The binder covers a surface where one face of a helix meets neighboring strands and a short loop. It is a mixed surface: greasy patches of methionine, isoleucine and proline sit among several acidic side chains, with a lysine in their midst. The target is an ABM domain-containing protein from Paenibacillus, and the binder is a nanobody, a small single-domain antibody fragment. Every structure and every outcome here is computed, not measured. Whether any of these designs really binds is unknown.

The target sequence is: MKLCMEVVSYRLKQEVSTETFMGHVNQLQKALNEVTGFVKREVFFNTEKGVWVEIVEWESPEAAKQGEAKIMQETFMVEAMALIDESTIQMHMVKQVV

The starting nanobody, our first template, is: QVQLQESGGGLVQAGESLRLSCAASGGSISGYGMGWFRQAPGKEREFVASIARVGGSTYAMDFVKGRFTISRDNSKNTLYLQMNSLKPEDTAVYYCAALNHLGWLEEDDLYDYWGQGTQVTVSS

Co-folded model of the target and the binder:
């Protein structure tokens, strides 16, 4: 049972290509693989609507908080966030119910 | 180090509205996820509502859903809680809190900065 999941959706700024952004997606994956308490990340893209969806599983809310604090110190993360249209970001903390 | 101060509490009758404010100083609320908690006498502090640091996504517990609305104004460095259709069971000290995290969390012990609280009393 998955008790600590972050579901994030967003769109990129108009000028940003999927190809360019995939480099940042992969950089984040490599960094997360080294973070204590990280379990799993899945990244999805809807080509028709231009919407990205990420599902990130953590061992606990504490792990999610500590892991994010670690990642947000990285230069590549500042660069990745600059490519996202911030007004489109939606985040939900969820638990598995079935 | 951000410092938080709530205001707008008071005595109201059931069915009325109040708007709580949480003014920040010493730092910008734009750098935090923000939440409202409440604590009734003799009860544990409980999560009420939150707004994510990025994107403005909001969450509210079922016991206030549809009645309470959280919002923030980064230009005024202030968090708000609009409380409509108040009930006697909403009587509590209300606290705002800041979380160094992109999203929101329900666990009060994970929040980094807290206000002193403002009393809301709802009479029947």
């Amino acid at each position: 049972m998955k008790l600590c999941m972050e579901v994030v959706s967003y769109r990129l700024k108009q000028e940003v290509s999927t190809e360019t952004f995939m480099g940042h997606v992969n950089q984040l994956q490599k960094a997360l693989n080294e973070v204590t308490g990280f379990v799993k990340r899945e990244v999805f893209f809807n080509t028709e609507k231009g919407v990205w969806v990420e599902i990130v599983e953590w061992e606990s809310p504490e792990a999610a908080k500590q892991g994010e604090a670690k990642i947000m110190q990285e230069t590549f993360m500042v660069e990745a966030m600059a490519l996202i249209d911030e007004s489109t970001i939606q985040m939900h903390m969820v638990k598995q119910v079935v | 180090q951000v410092q938080l101060q709530e205001s707008g509490g008071g005595l109201v009758q059931a069915g009325e509205s109040l708007r709580l404010s949480c003014a920040a100083s010493g730092g910008s609320i734009s750098g935090y996820g923000m939440g409202w908690f409440r604590q009734a006498p003799g009860k544990e502090r409980e999560f009420v509502a939150s707004i994510a640091r990025v994107g403005g996504s909001t969450y509210a517990m079922d016991f206030v859903k549809g009645r309470f609305t959280i919002s923030r104004d980064n230009s005024k460095n202030t968090l708000y809680l609009q409380m409509n259709s108040l009930k006697p069971e909403d009587t509590a000290v209300y606290y705002c809190a800041a979380l160094n995290h992109l999203g929101w969390l329900e666990e009060d012990d994970l929040y980094d900065y807290w206000g002193q609280g403002t009393q809301v009393t709802v009479s029947s």

Residues are numbered sequentially along each chain, not by an antibody numbering scheme. On the target, the helix contributes Pro61, Glu62, Lys65, Glu68 and Met72, the strands contribute Glu6, Met91 and Met93, and the loop contributes Ile89. Two binder loops meet them. From CDR2, Val54 covers Ile89 and Ser57 hydrogen-bonds to the backbone of Met91. The long CDR3 does the rest: Leu99 lies against Lys65, His101 hydrogen-bonds to Glu6 and Glu68, Trp104 and Leu105 cover Met93, Glu107 and Leu110 reach Pro61, and Asp112 forms a salt bridge with Lys65. Each mutant below carries one replacement and is compared with the template of the moment.

We begin in the middle of CDR3 with Leu102Asn. In the template, the Leu102 side chain rests against the target's Glu68, Met72 and Met91, while its backbone hydrogen-bonds to Glu68. The mutant is scored against the template, and its predicted binding is judged worse. The template stays as it is. The model gives no reliable placement for Asn102, so no new contacts can be read. One possible reason is that asparagine brings a polar group to a spot lined partly by methionines.

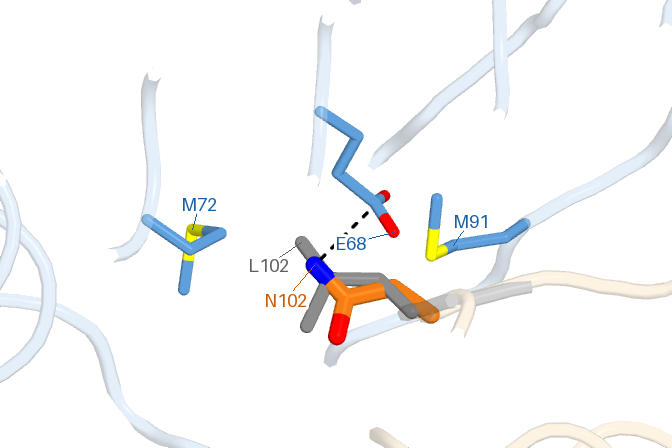
Close-up of Leu102Asn, with the old side chain in gray, the new one in orange and the target's Glu68, Met72 and Met91 in blue. Only one of the repeated predictions is pictured each time, with dashes for its possible hydrogen bonds; the discussion ignores those that don't recur across predictions.

The next replacement is in CDR2: Val54His. Val54 is a small, greasy side chain lying against the target's Ile89. Val54His in the binder is likely a poorer binder than the template, according to the prediction, and it is not carried forward. The modelled position of His54 is too uncertain to interpret. Histidine is more polar than valine, which probably suits a contact with isoleucine less well.

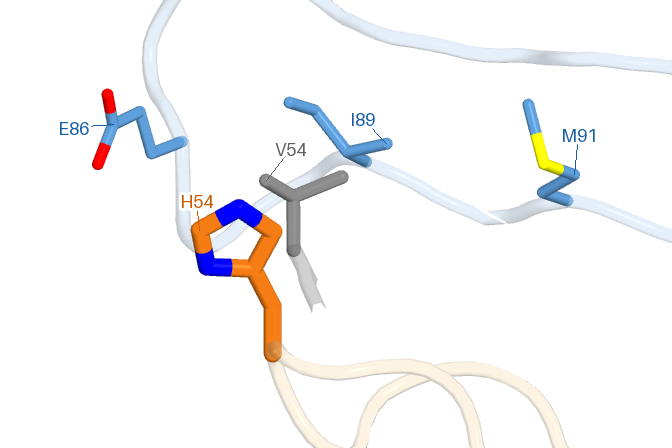
Close-up of Val54His, with the target's Glu86, Ile89 and Met91.

Now consider Asp109His, toward the far end of CDR3. In the template, Asp109 makes no lasting contact with the target. For this mutant, predicted binding probably improves, and Asp109His becomes part of the template. The new His109 hydrogen-bonds to the target's Glu62. The likely reason is charge: an acidic side chain gains little near another acid, whereas histidine can pair with one.

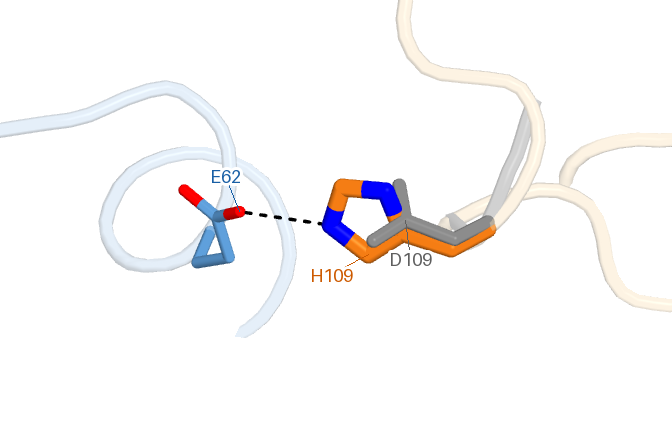
Close-up of Asp109His, with the target's Glu62.

Leu102Asn is now tested again, this time on the template that carries His109. Here Leu102 touches Glu68 and Met91 on the target and keeps its backbone hydrogen bond to Glu68. The mutant is scored against the template, and its predicted binding is judged far worse. The replacement is dropped. Once more, Asn102 has no trustworthy position in the model. The polarity argument still applies, but nothing in the contacts explains why the predicted loss is larger on this template.

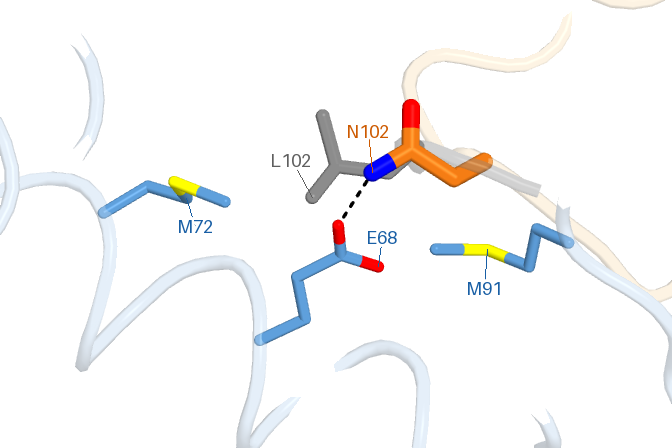
Close-up of Leu102Asn on the template carrying His109, with the target's Glu68, Met72 and Met91.

The same position takes a large aromatic side chain in Leu102Tyr. The residue being replaced is the same Leu102, set against Glu68 and Met91 and held by its backbone to Glu68. Leu102Tyr in the binder is likely a poorer binder than the template, as modelled, and the template keeps its leucine. Tyr102 cannot be placed with confidence. Tyrosine is much bulkier than leucine, and the site may simply lack room for it.

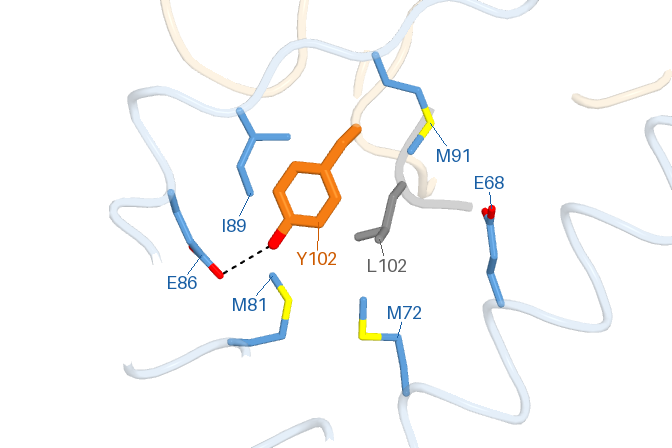
Close-up of Leu102Tyr, with the target's Glu68, Met72, Met81, Glu86, Ile89 and Met91.

One residue along is Gly103Lys. Gly103 has no side chain to offer and only grazes the target's Glu68 and Met91. For this mutant, predicted binding deteriorates by a large margin, and glycine stays in the template. The model does not settle on a position for Lys103. A lysine near Glu68 might look attractive on charge alone, so the sheer size of the added side chain is the likelier problem, though the contacts cannot confirm it.

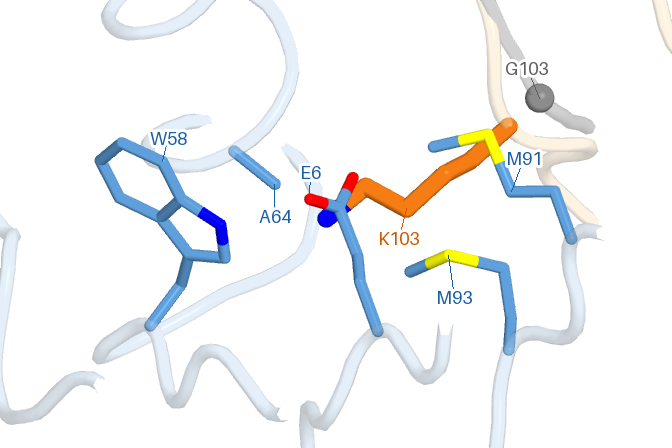
Close-up of Gly103Lys, with the mutant laid onto the earlier design's pose and the target's Glu6, Trp58, Ala64, Met91 and Met93 drawn.

Leu105Val trims a greasy side chain rather than changing its character. In the current template, Leu105 lies against the target's Pro61. The mutant is scored against the template, and its predicted binding is judged worse, so Leu105 is retained. Val105 has no dependable modelled position. Valine is smaller than leucine and probably covers less of the proline.

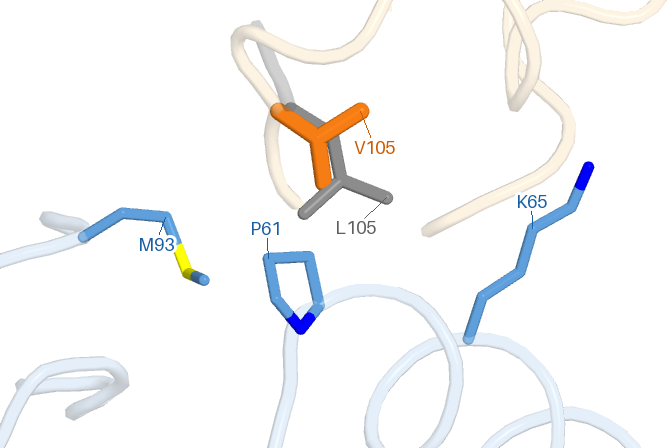
Close-up of Leu105Val, with the target's Pro61, Lys65 and Met93.

Back in CDR2, Val54Asp puts a negative charge where Val54 covers the target's Ile89. Val54Asp in the binder is likely a far poorer binder than the template, by the model's estimate, and valine remains. No clear placement emerges for Asp54. A charged side chain is a poor partner for isoleucine, which offers it neither a hydrogen bond nor an opposite charge.

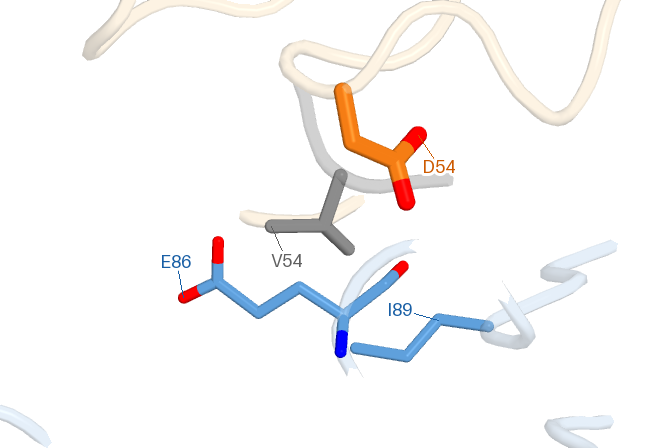
Close-up of Val54Asp, with the mutant laid onto the earlier design's pose and the target's Glu86 and Ile89 drawn.

Asp112Arg reverses a charge near the end of CDR3. Asp112 forms a salt bridge with the target's Lys65. For this mutant, predicted binding deteriorates sharply, and the template keeps Asp112. The model leaves the location of Arg112 unresolved. The reasoning is still simple: arginine and lysine are both positive, so an attraction probably becomes a repulsion.

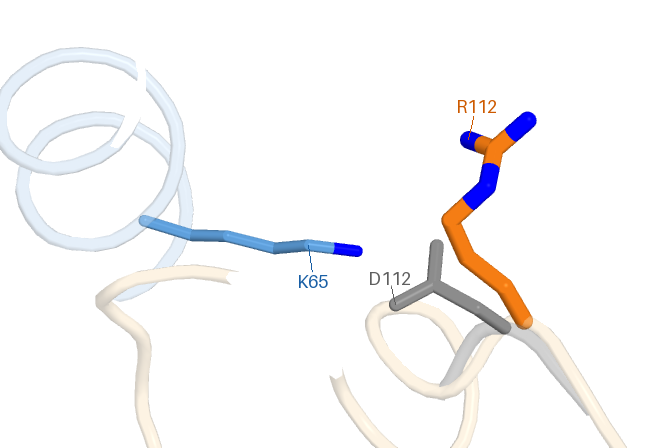
Close-up of Asp112Arg, with the mutant laid onto the earlier design's pose and the target's Lys65 drawn.

Val54Leu keeps position 54 greasy but makes it slightly larger. The valine it replaces covers the target's Ile89. The mutant is scored against the template, and its predicted binding is judged about equal. The template therefore keeps valine. Leu54 still covers Ile89 and also reaches Met81, while the binder's His101 now leans on Lys65. These extra contacts bring no predicted gain, and the contacts do not say why.

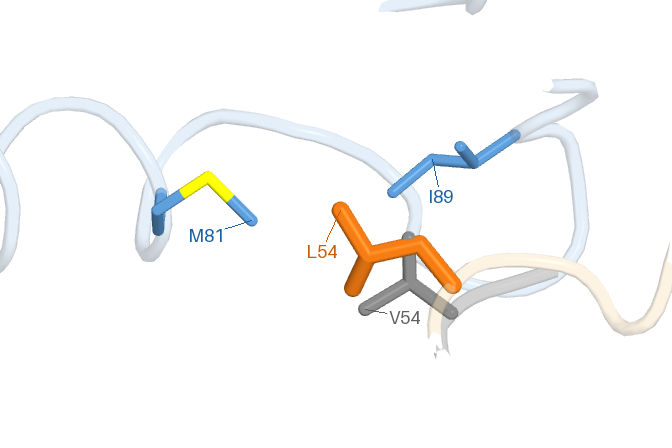
Close-up of Val54Leu, with the target's Met81 and Ile89.

Asp112Trp exchanges the acid for a large aromatic side chain. As before, Asp112 is the salt-bridge partner of the target's Lys65. Asp112Trp in the binder is likely a far poorer binder than the template, according to the prediction, and it is set aside. Trp112 has no well-defined position in the model. Tryptophan carries no charge, so it cannot replace the salt bridge.

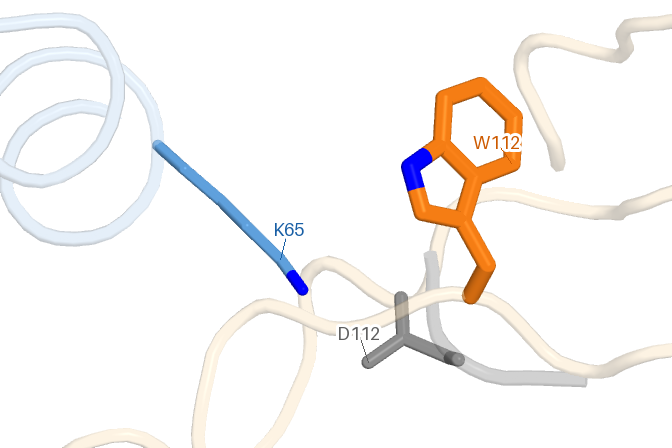
Close-up of Asp112Trp, with the mutant laid onto the earlier design's pose and the target's Lys65 drawn.

Asp112Ser tries a small, polar side chain at the same place, again giving up the acid that pairs with the target's Lys65. For this mutant, predicted binding deteriorates strongly, and Asp112 stays. Ser112 is not reliably placed either. Serine is polar but uncharged, which suggests that polarity alone does not make up for the missing negative charge.

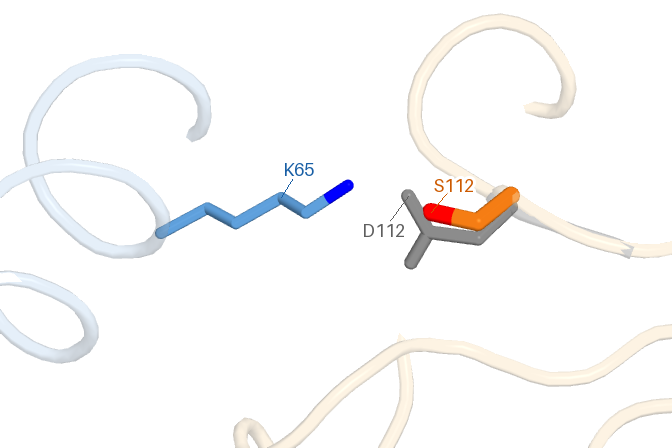
Close-up of Asp112Ser, with the mutant laid onto the earlier design's pose and the target's Lys65 drawn.

In His101Phe, a polar aromatic side chain gives way to a greasy one. His101 hydrogen-bonds to the target's Glu6 and Glu68 and also lies against Glu68. The mutant is scored against the template, and its predicted binding is judged better. Phe101 joins the template. It gives up the hydrogen bonds but spreads over Ala64, Lys65, Glu68 and Met93. The broader greasy contact probably outweighs what is lost.

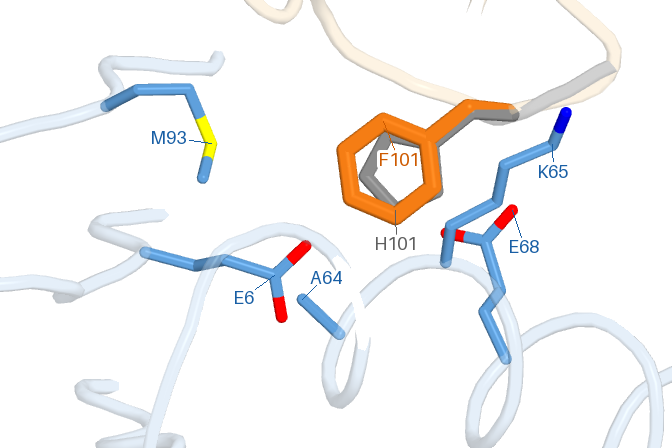
Close-up of His101Phe, with the target's Glu6, Ala64, Lys65, Glu68 and Met93.

Leu99Gln changes the start of CDR3. Leu99 lies against the target's Lys65. Leu99Gln in the binder is likely a far poorer binder than the template, as computed, so leucine is kept. Gln99 has only a marginal contact with Lys65. Elsewhere, the binder's Trp104 loses Met91 and its Leu105 loses Pro61. Glutamine's polar end is probably a weaker match than leucine for the carbon chain of the lysine.

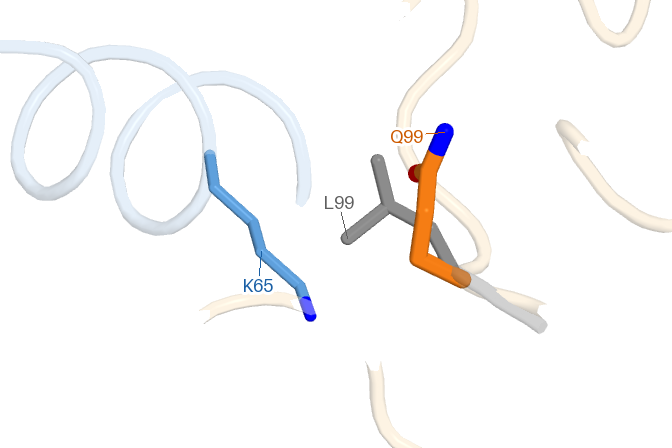
Close-up of Leu99Gln, with the target's Lys65.

Glu107Leu swaps an acid for a greasy side chain. Glu107 rests against the target's Pro61. For this mutant, predicted binding probably deteriorates, and Glu107 stays in the template. Leu107 still touches Pro61, and the binder's Leu105 gains Met93. However, Ser57 loses its hydrogen bond to the backbone of Met91, and Trp104 loses Met91 and His92. Those distant losses fit the result, but the contacts do not show how the replacement causes them.

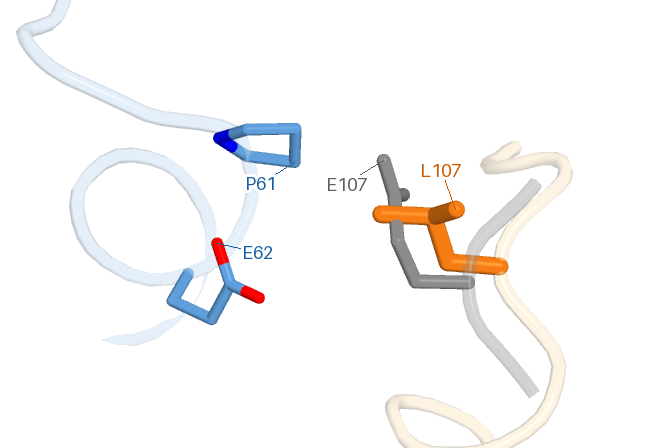
Close-up of Glu107Leu, with the target's Pro61 and Glu62.

Leu105Phe enlarges the side chain that lies against the target's Pro61. The mutant is scored against the template, and its predicted binding is judged better, so Phe105 enters the template. Phe105 covers both Pro61 and Lys65, and the binder's Glu107 picks up a salt bridge with Lys2. In exchange, Trp104 gives up Met91 and His92. The larger aromatic surface is the likely benefit, in keeping with the poorer prediction for the smaller valine.

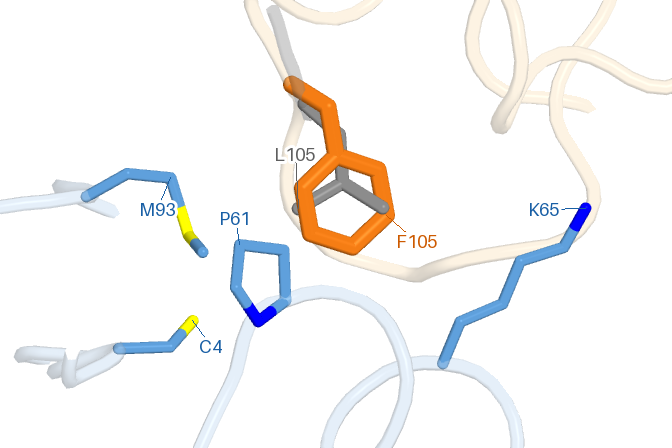
Close-up of Leu105Phe, with the target's Cys4, Pro61, Lys65 and Met93.

Leu102Gly removes the side chain at position 102 altogether. In this template, Leu102 rests against the target's Glu68 and Met72, and its backbone hydrogen-bonds to Glu68. Leu102Gly in the binder is likely a better binder than the template, by prediction, and it is carried forward. The backbone hydrogen bond survives without the side chain. The binder's Ser57 and Trp104 now lie against Met91, and Trp104 also regains His92, while Glu107 loses its salt bridge with Lys2. Perhaps the smaller residue lets its neighbors settle more closely on the target.

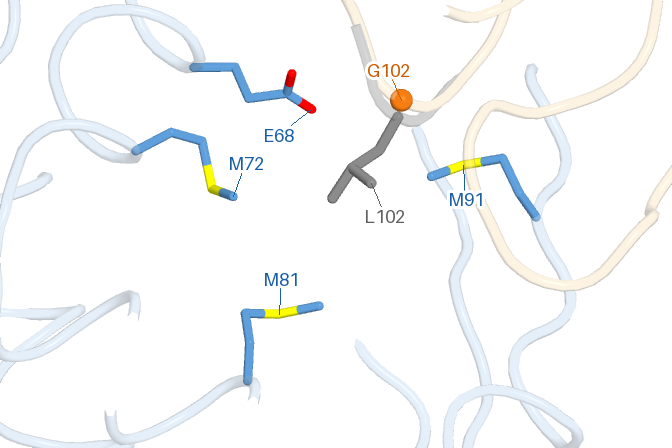
Close-up of Leu102Gly, with the target's Glu68, Met72, Met81 and Met91.

The best design overall is therefore this last one, which carries Asp109His, His101Phe, Leu105Phe and Leu102Gly. It is predicted to bind far better than the starting nanobody.

Its sequence is: QVQLQESGGGLVQAGESLRLSCAASGGSISGYGMGWFRQAPGKEREFVASIARVGGSTYAMDFVKGRFTISRDNSKNTLYLQMNSLKPEDTAVYYCAALNFGGWFEEDHLYDYWGQGTQVTVSS

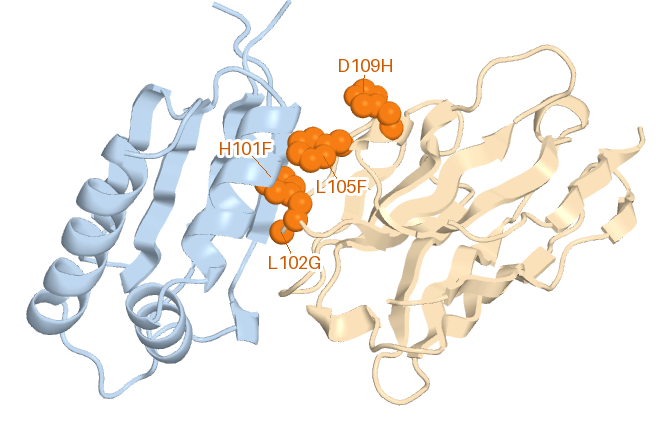
The whole final complex, with the target in pale blue, the binder in pale orange and the side chains that differ from the start as orange spheres.

What, then, does this target want from a binder? The predictions favor a CDR3 that combines greasy cover with a few well-placed polar contacts. Position 112 needs an acid to pair with the target's Lys65; a positive, an aromatic and a small polar replacement are all predicted to be far worse. Position 109 favors histidine, which can hydrogen-bond to Glu62, over aspartate.

Greasy side chains suit several places. At 105, phenylalanine is favored over leucine, and leucine over valine, so size seems to help over Pro61 and Lys65. At 101, phenylalanine is favored over histidine, and at 99 leucine is strongly favored over glutamine. At 54, valine and leucine are predicted to be equivalent against Ile89, while histidine and especially aspartate should be avoided.

Bulk is not welcome everywhere. Position 103 favors glycine over lysine. Position 102 favors glycine over leucine, while asparagine and tyrosine fare worse than leucine. Glycine was tested there on a later template than the other two, so that ranking is indirect. Glutamate is favored over leucine at 107, for reasons that remain unclear.

Some contacts in the final model were never tested by replacement: Arg53 with Glu68, Ser57 with Met91, Trp104 with Met91, His92 and Met93, and Leu110 with Pro61, Glu62 and Lys65. Keeping them is sensible, but their importance is an assumption. In short, the predictions favor matching each side chain to its immediate neighbors: acid to lysine, greasy to greasy, and very little side chain where the loop runs close to the target.